# A nanobody against the UPF0122 protein KHZ95_06145

The starting design was a 113-residue nanobody set against a largely helical patch of the UPF0122 protein KHZ95_06145 from Eubacteriales.

Target sequence: MDKIYHITLLLDFYGELLTEKQRSVMSSYYFDDYSLNEIAEEHSITRQAVQDMIKRTEKLLNQYEEKLMLVDKYLNRKNKVDMALNEIDALINEGNDKLLQVRSLVSGILD

Starting design: QVQLQESGGGLVQPGGSLRLSCAASGTGKFSSVVGWYRQAPGKERELVASILRSGVTNYAESVEGRFTISRDNVKNTLYLQMNSLKPEDTAMYYCRDFGTDSWGQGTQVTVSS

The two are predicted to dock like this:
Amino acid sequence: MDKIYHITLLLDFYGELLTEKQRSVMSSYYFDDYSLNEIAEEHSITRQAVQDMIKRTEKLLNQYEEKLMLVDKYLNRKNKVDMALNEIDALINEGNDKLLQVRSLVSGILD
Amino acid sequence: QVQLQESGGGLVQPGGSLRLSCAASGTGKFSSVVGWYRQAPGKERELVASILRSGVTNYAESVEGRFTISRDNVKNTLYLQMNSLKPEDTAMYYCRDFGTDSWGQGTQVTVSS
Repeated sequence: MDKIYHITLLLDFYGELLTEKQRSVMSSYYFDDYSLNEIAEEHSITRQAVQDMIKRTEKLLNQYEEKLMLVDKYLNRKNKVDMALNEIDALINEGNDKLLQVRSLVSGILD
Repeated sequence: QVQLQESGGGLVQPGGSLRLSCAASGTGKFSSVVGWYRQAPGKERELVASILRSGVTNYAESVEGRFTISRDNVKNTLYLQMNSLKPEDTAMYYCRDFGTDSWGQGTQVTVSS
């Protein structure tokens, strides 16, 4: 799995367990392509402190996931929905147009 | 399901100390991840500290070194020891069980001379 996608899921599920500074630093580093030096200047801390915060925050997120498994549960649910949609689409392609409404309901489960 | 009740808030002078408690009761126990949040007037609710069952903690920078979070897994009680209190610590403090997304009613902490 793509690391940026994995970090996105961890932050989506566990963001309320992080401080605003931890969230800001992670977003700047992973999503906005800021260098460690740029983040350090923005937050008035050393480059090493930024690097330590990133490493520590990643460890925290992984520890939350190890215990709560919210990302894993979501991905398993998403996989099952995707598999169901593939089978429904095959039946629709065979001409079973009554399944169009069923497809809409199934695709909405993840919303 | 877990029911949460905070206690220990009050009025205290700057530099003083308070100890907050949160009891978990009902049919459930605290989950693996629990914590304290606070909300000052006109501000968004923010994390103060969290603790895993293993003892791993995370603190807001503004309270680190002054506040200590702890949990008693046998008594199902979460604690927040608050030392060197400042006027900026004035807020409603909430206990939260993250695993069940349960919140307590809150306990008011007011730091003023």

All structures and binding outcomes here were computed, not measured. Numbering is sequential along each chain and follows no antibody scheme.

The binder's Val33, Leu52 and Phe98 shared a hydrophobic surface formed by target Tyr14, Leu17, Tyr64 and Leu68, while its framework Leu47 lay against target Leu17 and Leu18. Binder Tyr37, Ser50 and Asn58 supplied hydrogen bonds. Salt bridges joined binder Arg96 to target Glu16 and binder Glu61 to target Lys21.

## 1. Leu52Tyr/Val56Trp

The first variant put aromatic rings in CDR2, where Leu52 had rested on target Gln63 and Tyr64, and Val56 on Gln63. It underperformed the starting design by a wide margin in silico. No reliable binding mode emerged, perhaps because the two rings were too bulky to fit against the helix.

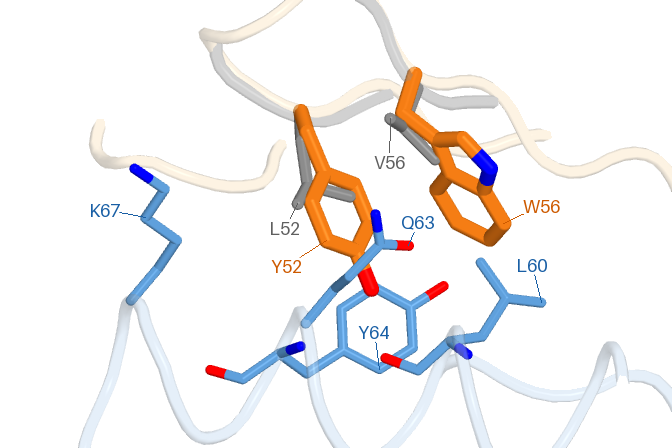
Leu52Tyr/Val56Trp overlaid on the earlier pose, with old side chains gray, new ones orange, and target Leu60, Gln63, Tyr64 and Lys67 blue. In every panel, a dashed line is a polar contact in that particular model; the text follows the consensus of the predictions, so the two can differ.

## 2. Leu52Glu/Asn58Ala/Gly99Ala

Along with Leu52, this variant replaced Asn58, which hydrogen-bonded to the target's Leu17 backbone and Gln22 and touched its Leu60, and Gly99, which grazed target Leu68. Predicted binding was much weaker, and the complex was poorly defined. A charge beside target Tyr64 or the loss of asparagine's amide could each have been responsible.

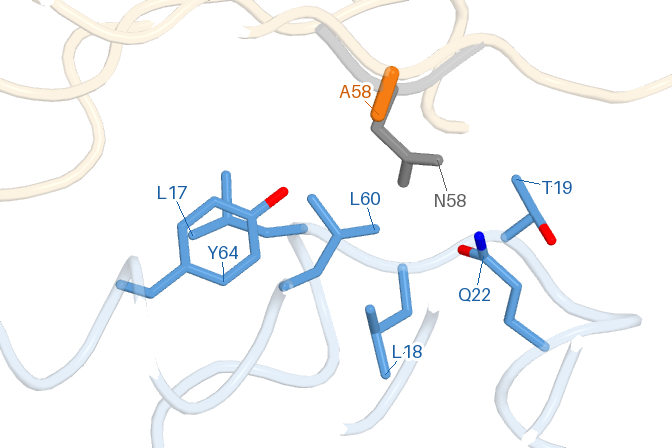
Asn58Ala overlaid on the earlier pose, near target Leu17, Gln22 and Leu60.

## 3. Ser50Ile

Ser50 in CDR2 made a hydrogen bond to target Tyr64. With isoleucine there, the variant outperformed the starting design in silico and became the best design so far. Ile50 packed against target Leu17 and Tyr64; binder Leu52 also reached target Lys67 and Leu68, and binder Ser54 met Lys67. This packing apparently outweighed several lost contacts, including the hydrogen bond from binder Tyr37 to the target's Glu16 backbone.

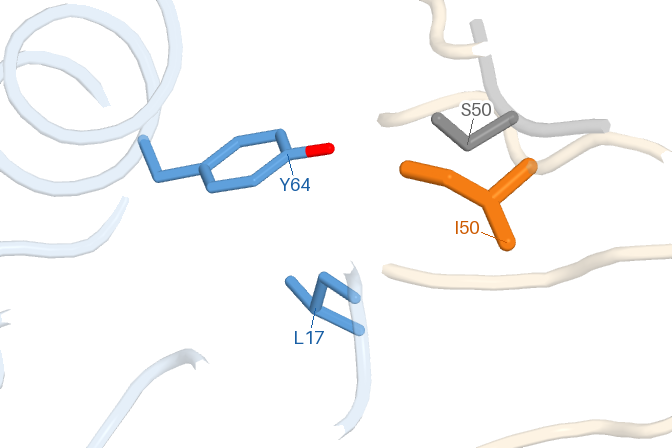
Ser50Ile beside target Leu17 and Tyr64.

## 4. Val33Met

In CDR1, methionine replaced Val33, which sat on target Leu17 and Leu68. The variant was predicted to bind more weakly than the best design so far. Met33 touched the same two leucines, but binder Leu52 lost target Lys67, suggesting that the longer side chain disturbed its neighbours in this setting.

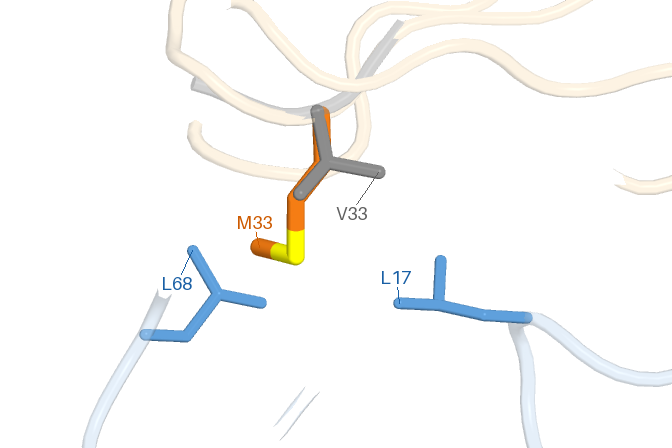
Val33Met against target Leu17 and Leu68.

## 5. Val33Met/Leu52Ile/Ser54Gly

Val33Met returned with substitutions at Leu52, which lay across target Tyr64, Lys67 and Leu68, and Ser54, which leaned on that lysine. Predicted binding tightened, and all three were carried forward with Ile50.

Met33 and Ile52 kept their predecessors' partners, while Gly54 only brushed target Lys67. Binder Arg53 gained a hydrogen bond to the lysine's backbone, and binder Val56 gained contact with target Gln63. Since methionine alone had been unfavorable, a reshaped CDR2 may have accommodated it, though neither loop substitution can be credited separately.

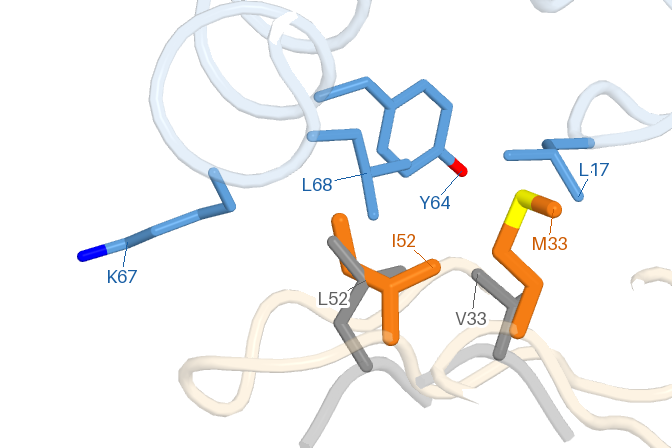
Leu52Ile and Val33Met with target Leu17, Tyr64, Lys67 and Leu68.

## 6. Arg53Gln/Arg96Asn

Two binder arginines became neutral amides: Arg53, bonded to the target's Lys67 backbone, and Arg96 in CDR3, paired with target Glu16. The variant greatly underperformed in silico and could not be placed with confidence. Losing the salt bridge was a plausible cause, although the two effects were not separated.

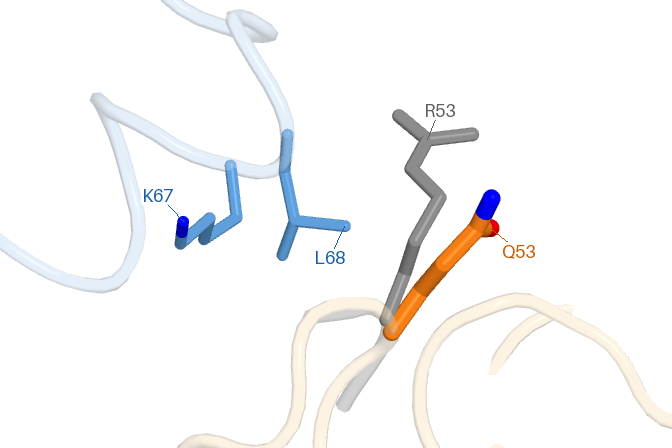
Arg53Gln overlaid on the earlier pose, near target Lys67 and Leu68.

## 7. Phe98Tyr

This substitution added a hydroxyl to Phe98, the CDR3 ring resting on target Glu16 and Leu17. Predicted binding was essentially unchanged, and phenylalanine stayed. Tyrosine covered the same residues, so the shared ring probably did the work.

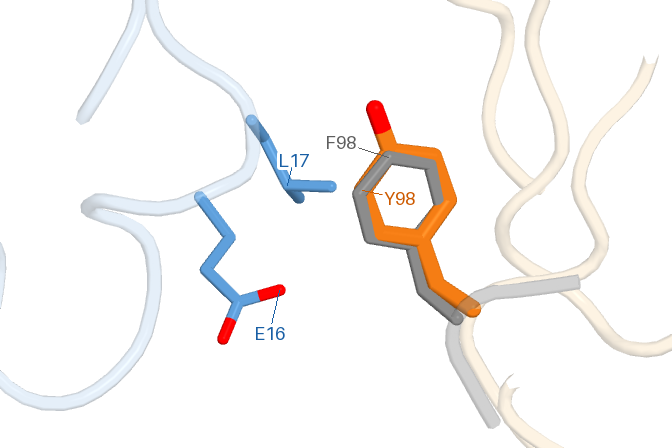
Phe98Tyr beside target Glu16 and Leu17.

## 8. Val56Ser

Binder Val56, nestled among target Gln63, Tyr64 and Lys67, became serine. This single substitution was predicted to weaken binding sharply, leaving no dependable pose. Valine's methyl groups probably covered the tyrosine ring and the nonpolar stems of its neighbours in a way that a small polar side chain could not.

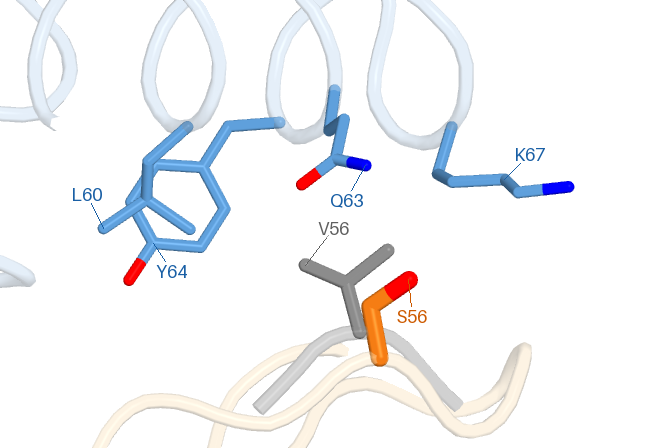
Val56Ser overlaid on the earlier pose, among target Leu60, Gln63, Tyr64 and Lys67.

## 9. Gly54Arg/Asn58Asp/Tyr59Trp

Binder Gly54 and Tyr59 only skimmed target Lys67 and Thr19, respectively, whereas Asn58 bonded to the target's Leu17 backbone and Gln22. Replacing all three gave far weaker predicted binding and an uncertain orientation. Aspartate lacks asparagine's side-chain hydrogen-bond donor, and arginine would bring like charge near the lysine. Either could have hurt, as could tryptophan's bulk.

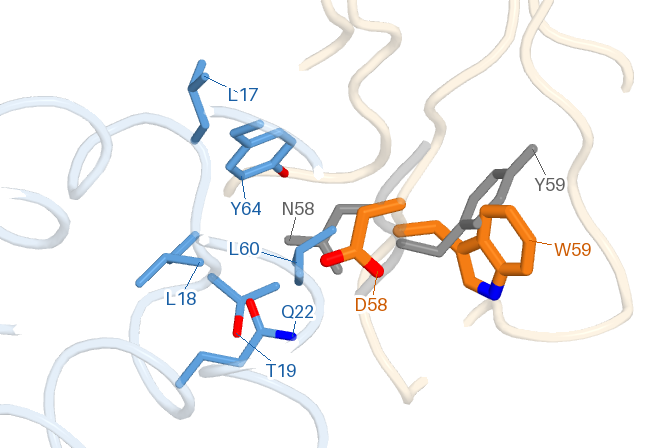
Asn58Asp and Tyr59Trp overlaid on the earlier pose, near target Leu17, Thr19, Gln22 and Leu60.

## 10. Arg96His

Here histidine replaced Arg96, the salt-bridge partner of target Glu16. In silico, the variant underperformed heavily. His96 made no lasting contact with the target. Histidine is shorter and mostly uncharged, so this position seemed to need reach and positive charge, which the earlier asparagine also lacked.

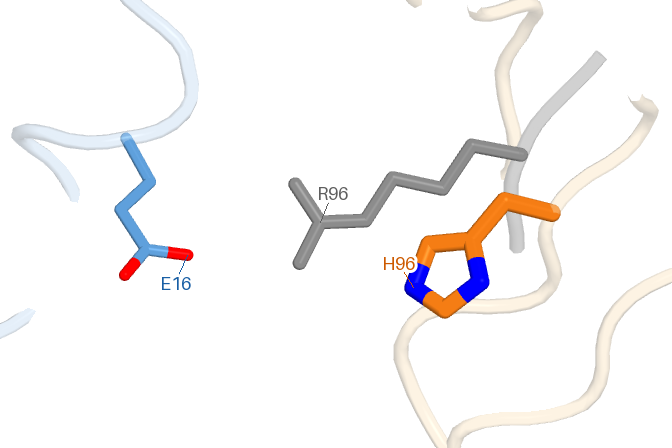
Arg96His with target Glu16.

## 11. Gly28Ser/Ser32Pro/Phe98Tyr

In CDR1, Gly28 had no steady target partner and Ser32 grazed target Leu68; in CDR3, Phe98 lay on target Glu16 and Leu17. The triple variant came out about level with the best design so far in silico and was not kept. Each new residue behaved like the old one, suggesting tolerance at the interface's edge.

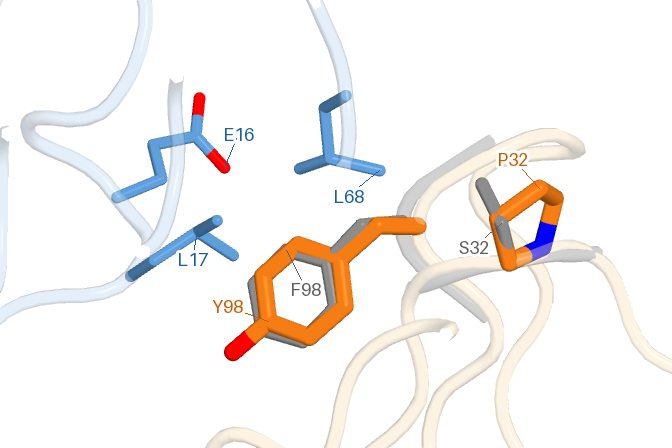
Phe98Tyr and Ser32Pro with target Glu16, Leu17 and Leu68.

## 12. Gly28Ser/Phe98Tyr

This pair again changed the binder's unengaged Gly28 and its ring over target Glu16 and Leu17. Predicted binding hardly moved, and neither substitution was retained. Ser28 found no stable partner. Tyr98 kept the packing and this time hydrogen-bonded to the target's Glu16 backbone, with no evident benefit.

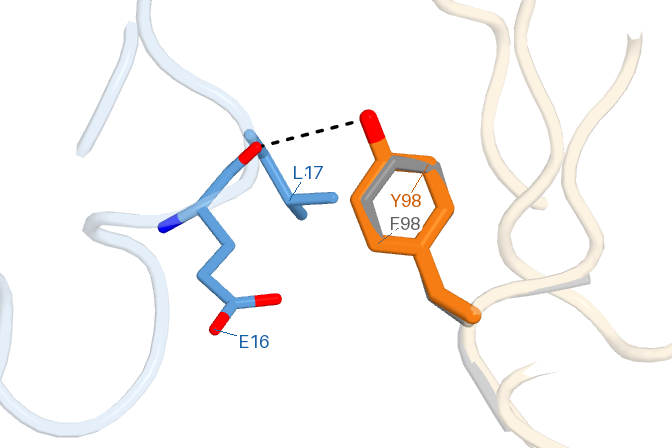
Phe98Tyr against target Glu16 and Leu17.

## 13. Met33Leu/Ile52Leu/Tyr59Ser

Leucines replaced Met33, on target Leu17 and Leu68, and Ile52, on target Tyr64, Lys67 and Leu68. Serine replaced Tyr59, which brushed target Thr19. The variant was predicted to bind much more weakly, and its placement was unreliable. The leucines preserved hydrophobicity, so altered shape may have mattered, but so may the missing tyrosine ring.

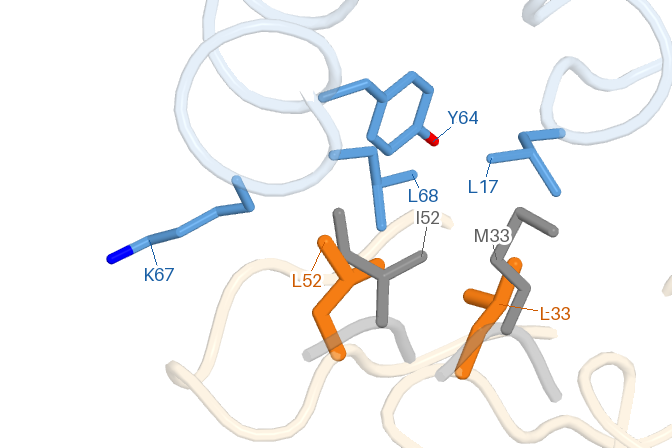
Ile52Leu and Met33Leu overlaid on the earlier pose, with target Leu17, Tyr64, Lys67 and Leu68.

## 14. Ser32Pro/Phe98Tyr

Binder Ser32, at the fringe of target Leu68, was changed together with Phe98, on target Glu16 and Leu17. The computed result was roughly a tie, so the best design so far stood. Proline still only grazed the leucine and tyrosine kept the ring's contacts, consistent with little rearrangement.

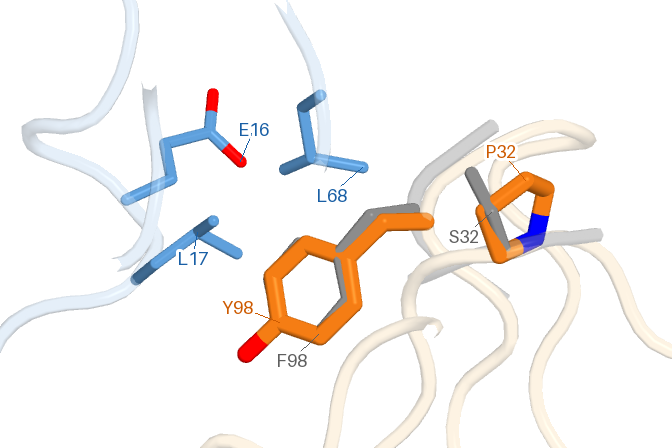
Phe98Tyr and Ser32Pro near target Glu16, Leu17 and Leu68.

## 15. Ile52Leu/Phe98Tyr

The same ring substitution, over target Glu16 and Leu17, accompanied a change at Ile52, which spanned target Tyr64, Lys67 and Leu68. This variant markedly underperformed in silico. Both positions kept their partners, and binder Glu64 gained a salt bridge to target Arg56, but binder Arg53 lost its bond to the target's Lys67 backbone.

Because Phe98Tyr alone had been neutral, leucine was the likely cause. It had served in the earlier designs, so isoleucine's branching may have mattered particularly alongside binder Met33 and Gly54.

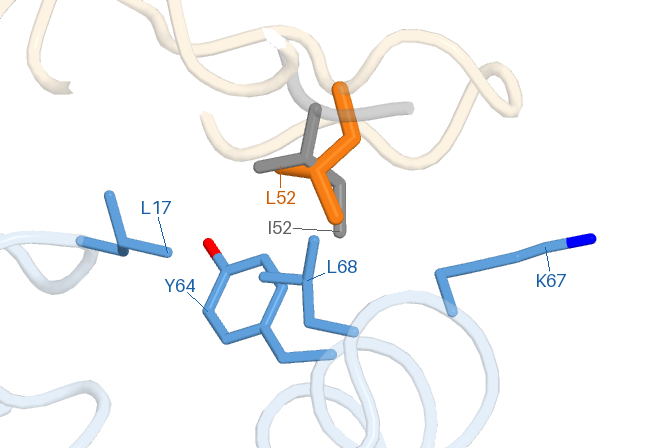
Ile52Leu among target Leu17, Tyr64, Lys67 and Leu68.

## 16. Ser32Pro/Ile50Ser

Ser32, in light contact with target Leu68, became proline, while Ile50, by now resting only on target Leu17, reverted to serine. The variant was predicted to bind more tightly, and both substitutions were kept.

Pro32 settled against target Leu68. Ser50 touched target Leu17 and hydrogen-bonded to its backbone, rather than to target Tyr64 as at the start. Binder Ile52 also reached that Leu17, while binder Arg53 lost its hydrogen bond. Proline had made little difference in earlier combinations, pointing to serine or the pairing. Perhaps the smaller residue let the remodelled CDR2 sit closer.

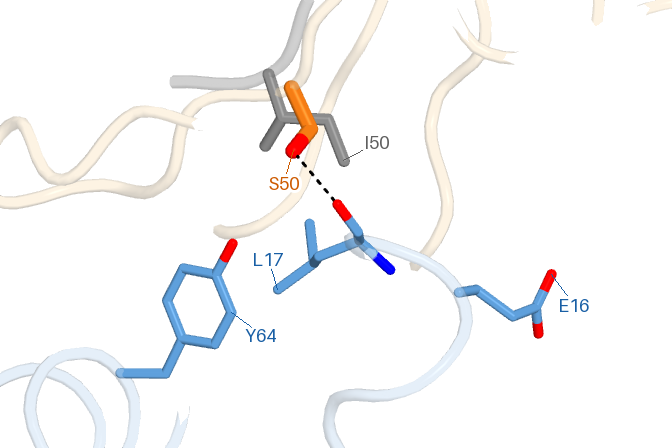
Ile50Ser with target Glu16, Leu17 and Tyr64.

## 17. Ile52Gln/Arg53Tyr/Asn58Trp

Binder Ile52 now touched target Leu17, Tyr64, Lys67 and Leu68, Arg53 skimmed the last two, and Asn58 retained its bonds to target Leu17 and Gln22. Substituting all three weakened predicted binding drastically, with no convincing pose. A polar amide on the hydrophobic patch and a bulky indole at the hydrogen-bonding site were both plausible causes.

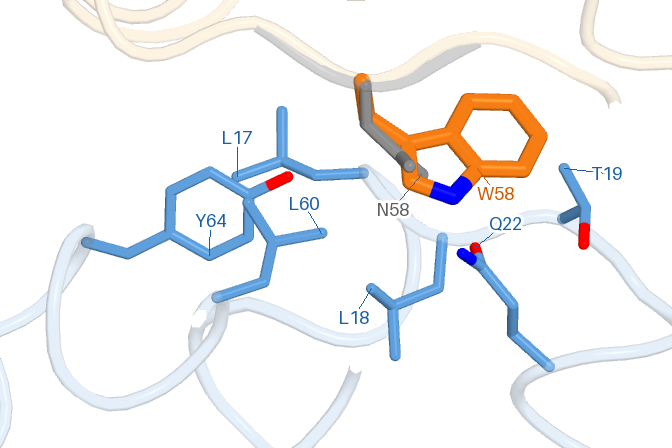
Asn58Trp overlaid on the earlier pose, near target Leu17, Gln22 and Leu60.

## 18. Pro32Thr/Gly54Ser

Threonine replaced Pro32, which lay on target Leu68, and serine replaced Gly54, which scarcely reached target Lys67. The variant underperformed the best design so far in silico. Both new residues packed against those partners, but binder Met33 lost target Leu68 and binder Val56 lost target Gln63. Contact at the rim may have come at the expense of more central packing.

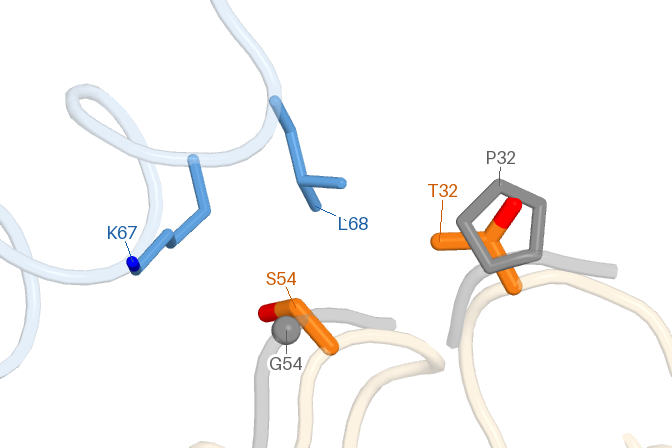
Pro32Thr/Gly54Ser beside target Lys67 and Leu68.

## The final design and what the target wants

Variant 16 was the best overall. It differed from the start by Ser32Pro/Val33Met/Leu52Ile/Ser54Gly and was predicted to bind far more tightly, through a confidently modelled interface.

Final design: QVQLQESGGGLVQPGGSLRLSCAASGTGKFSPMVGWYRQAPGKERELVASIIRGGVTNYAESVEGRFTISRDNVKNTLYLQMNSLKPEDTAMYYCRDFGTDSWGQGTQVTVSS

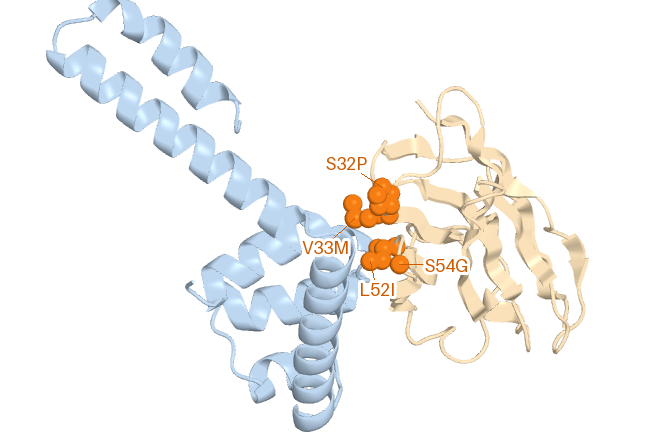
The final complex, with the target pale blue, the binder pale orange and side chains that differ from the start as orange spheres.

The predictions favor closely fitted hydrophobic side chains over target Leu17, Tyr64 and Leu68. In the final model, binder Ile52 spanned all three, Val56 lay along target Gln63, Tyr64 and Lys67, and Met33 reached target Tyr14, Leu17, Leu68 and Leu70. At binder position 98, phenylalanine and tyrosine served about equally. The binder's Pro32, Met33, Ser50 and Gly54 are best read as favored in combination, since preferences at 33 and 50 changed with their surroundings.

Around this core, the predictions favor a long, positive Arg96 facing target Glu16, and probably the small amide of Asn58 facing target Gln22 and the Leu17 backbone, although that asparagine was never changed alone. The framework contacts of Leu47 and Glu61 went untested. The predictions argue against shortening and neutralizing Arg96, putting serine at 56, swapping Ile52 for leucine in the remodelled loop, or loading CDR2's contact positions with bulky rings or new charges.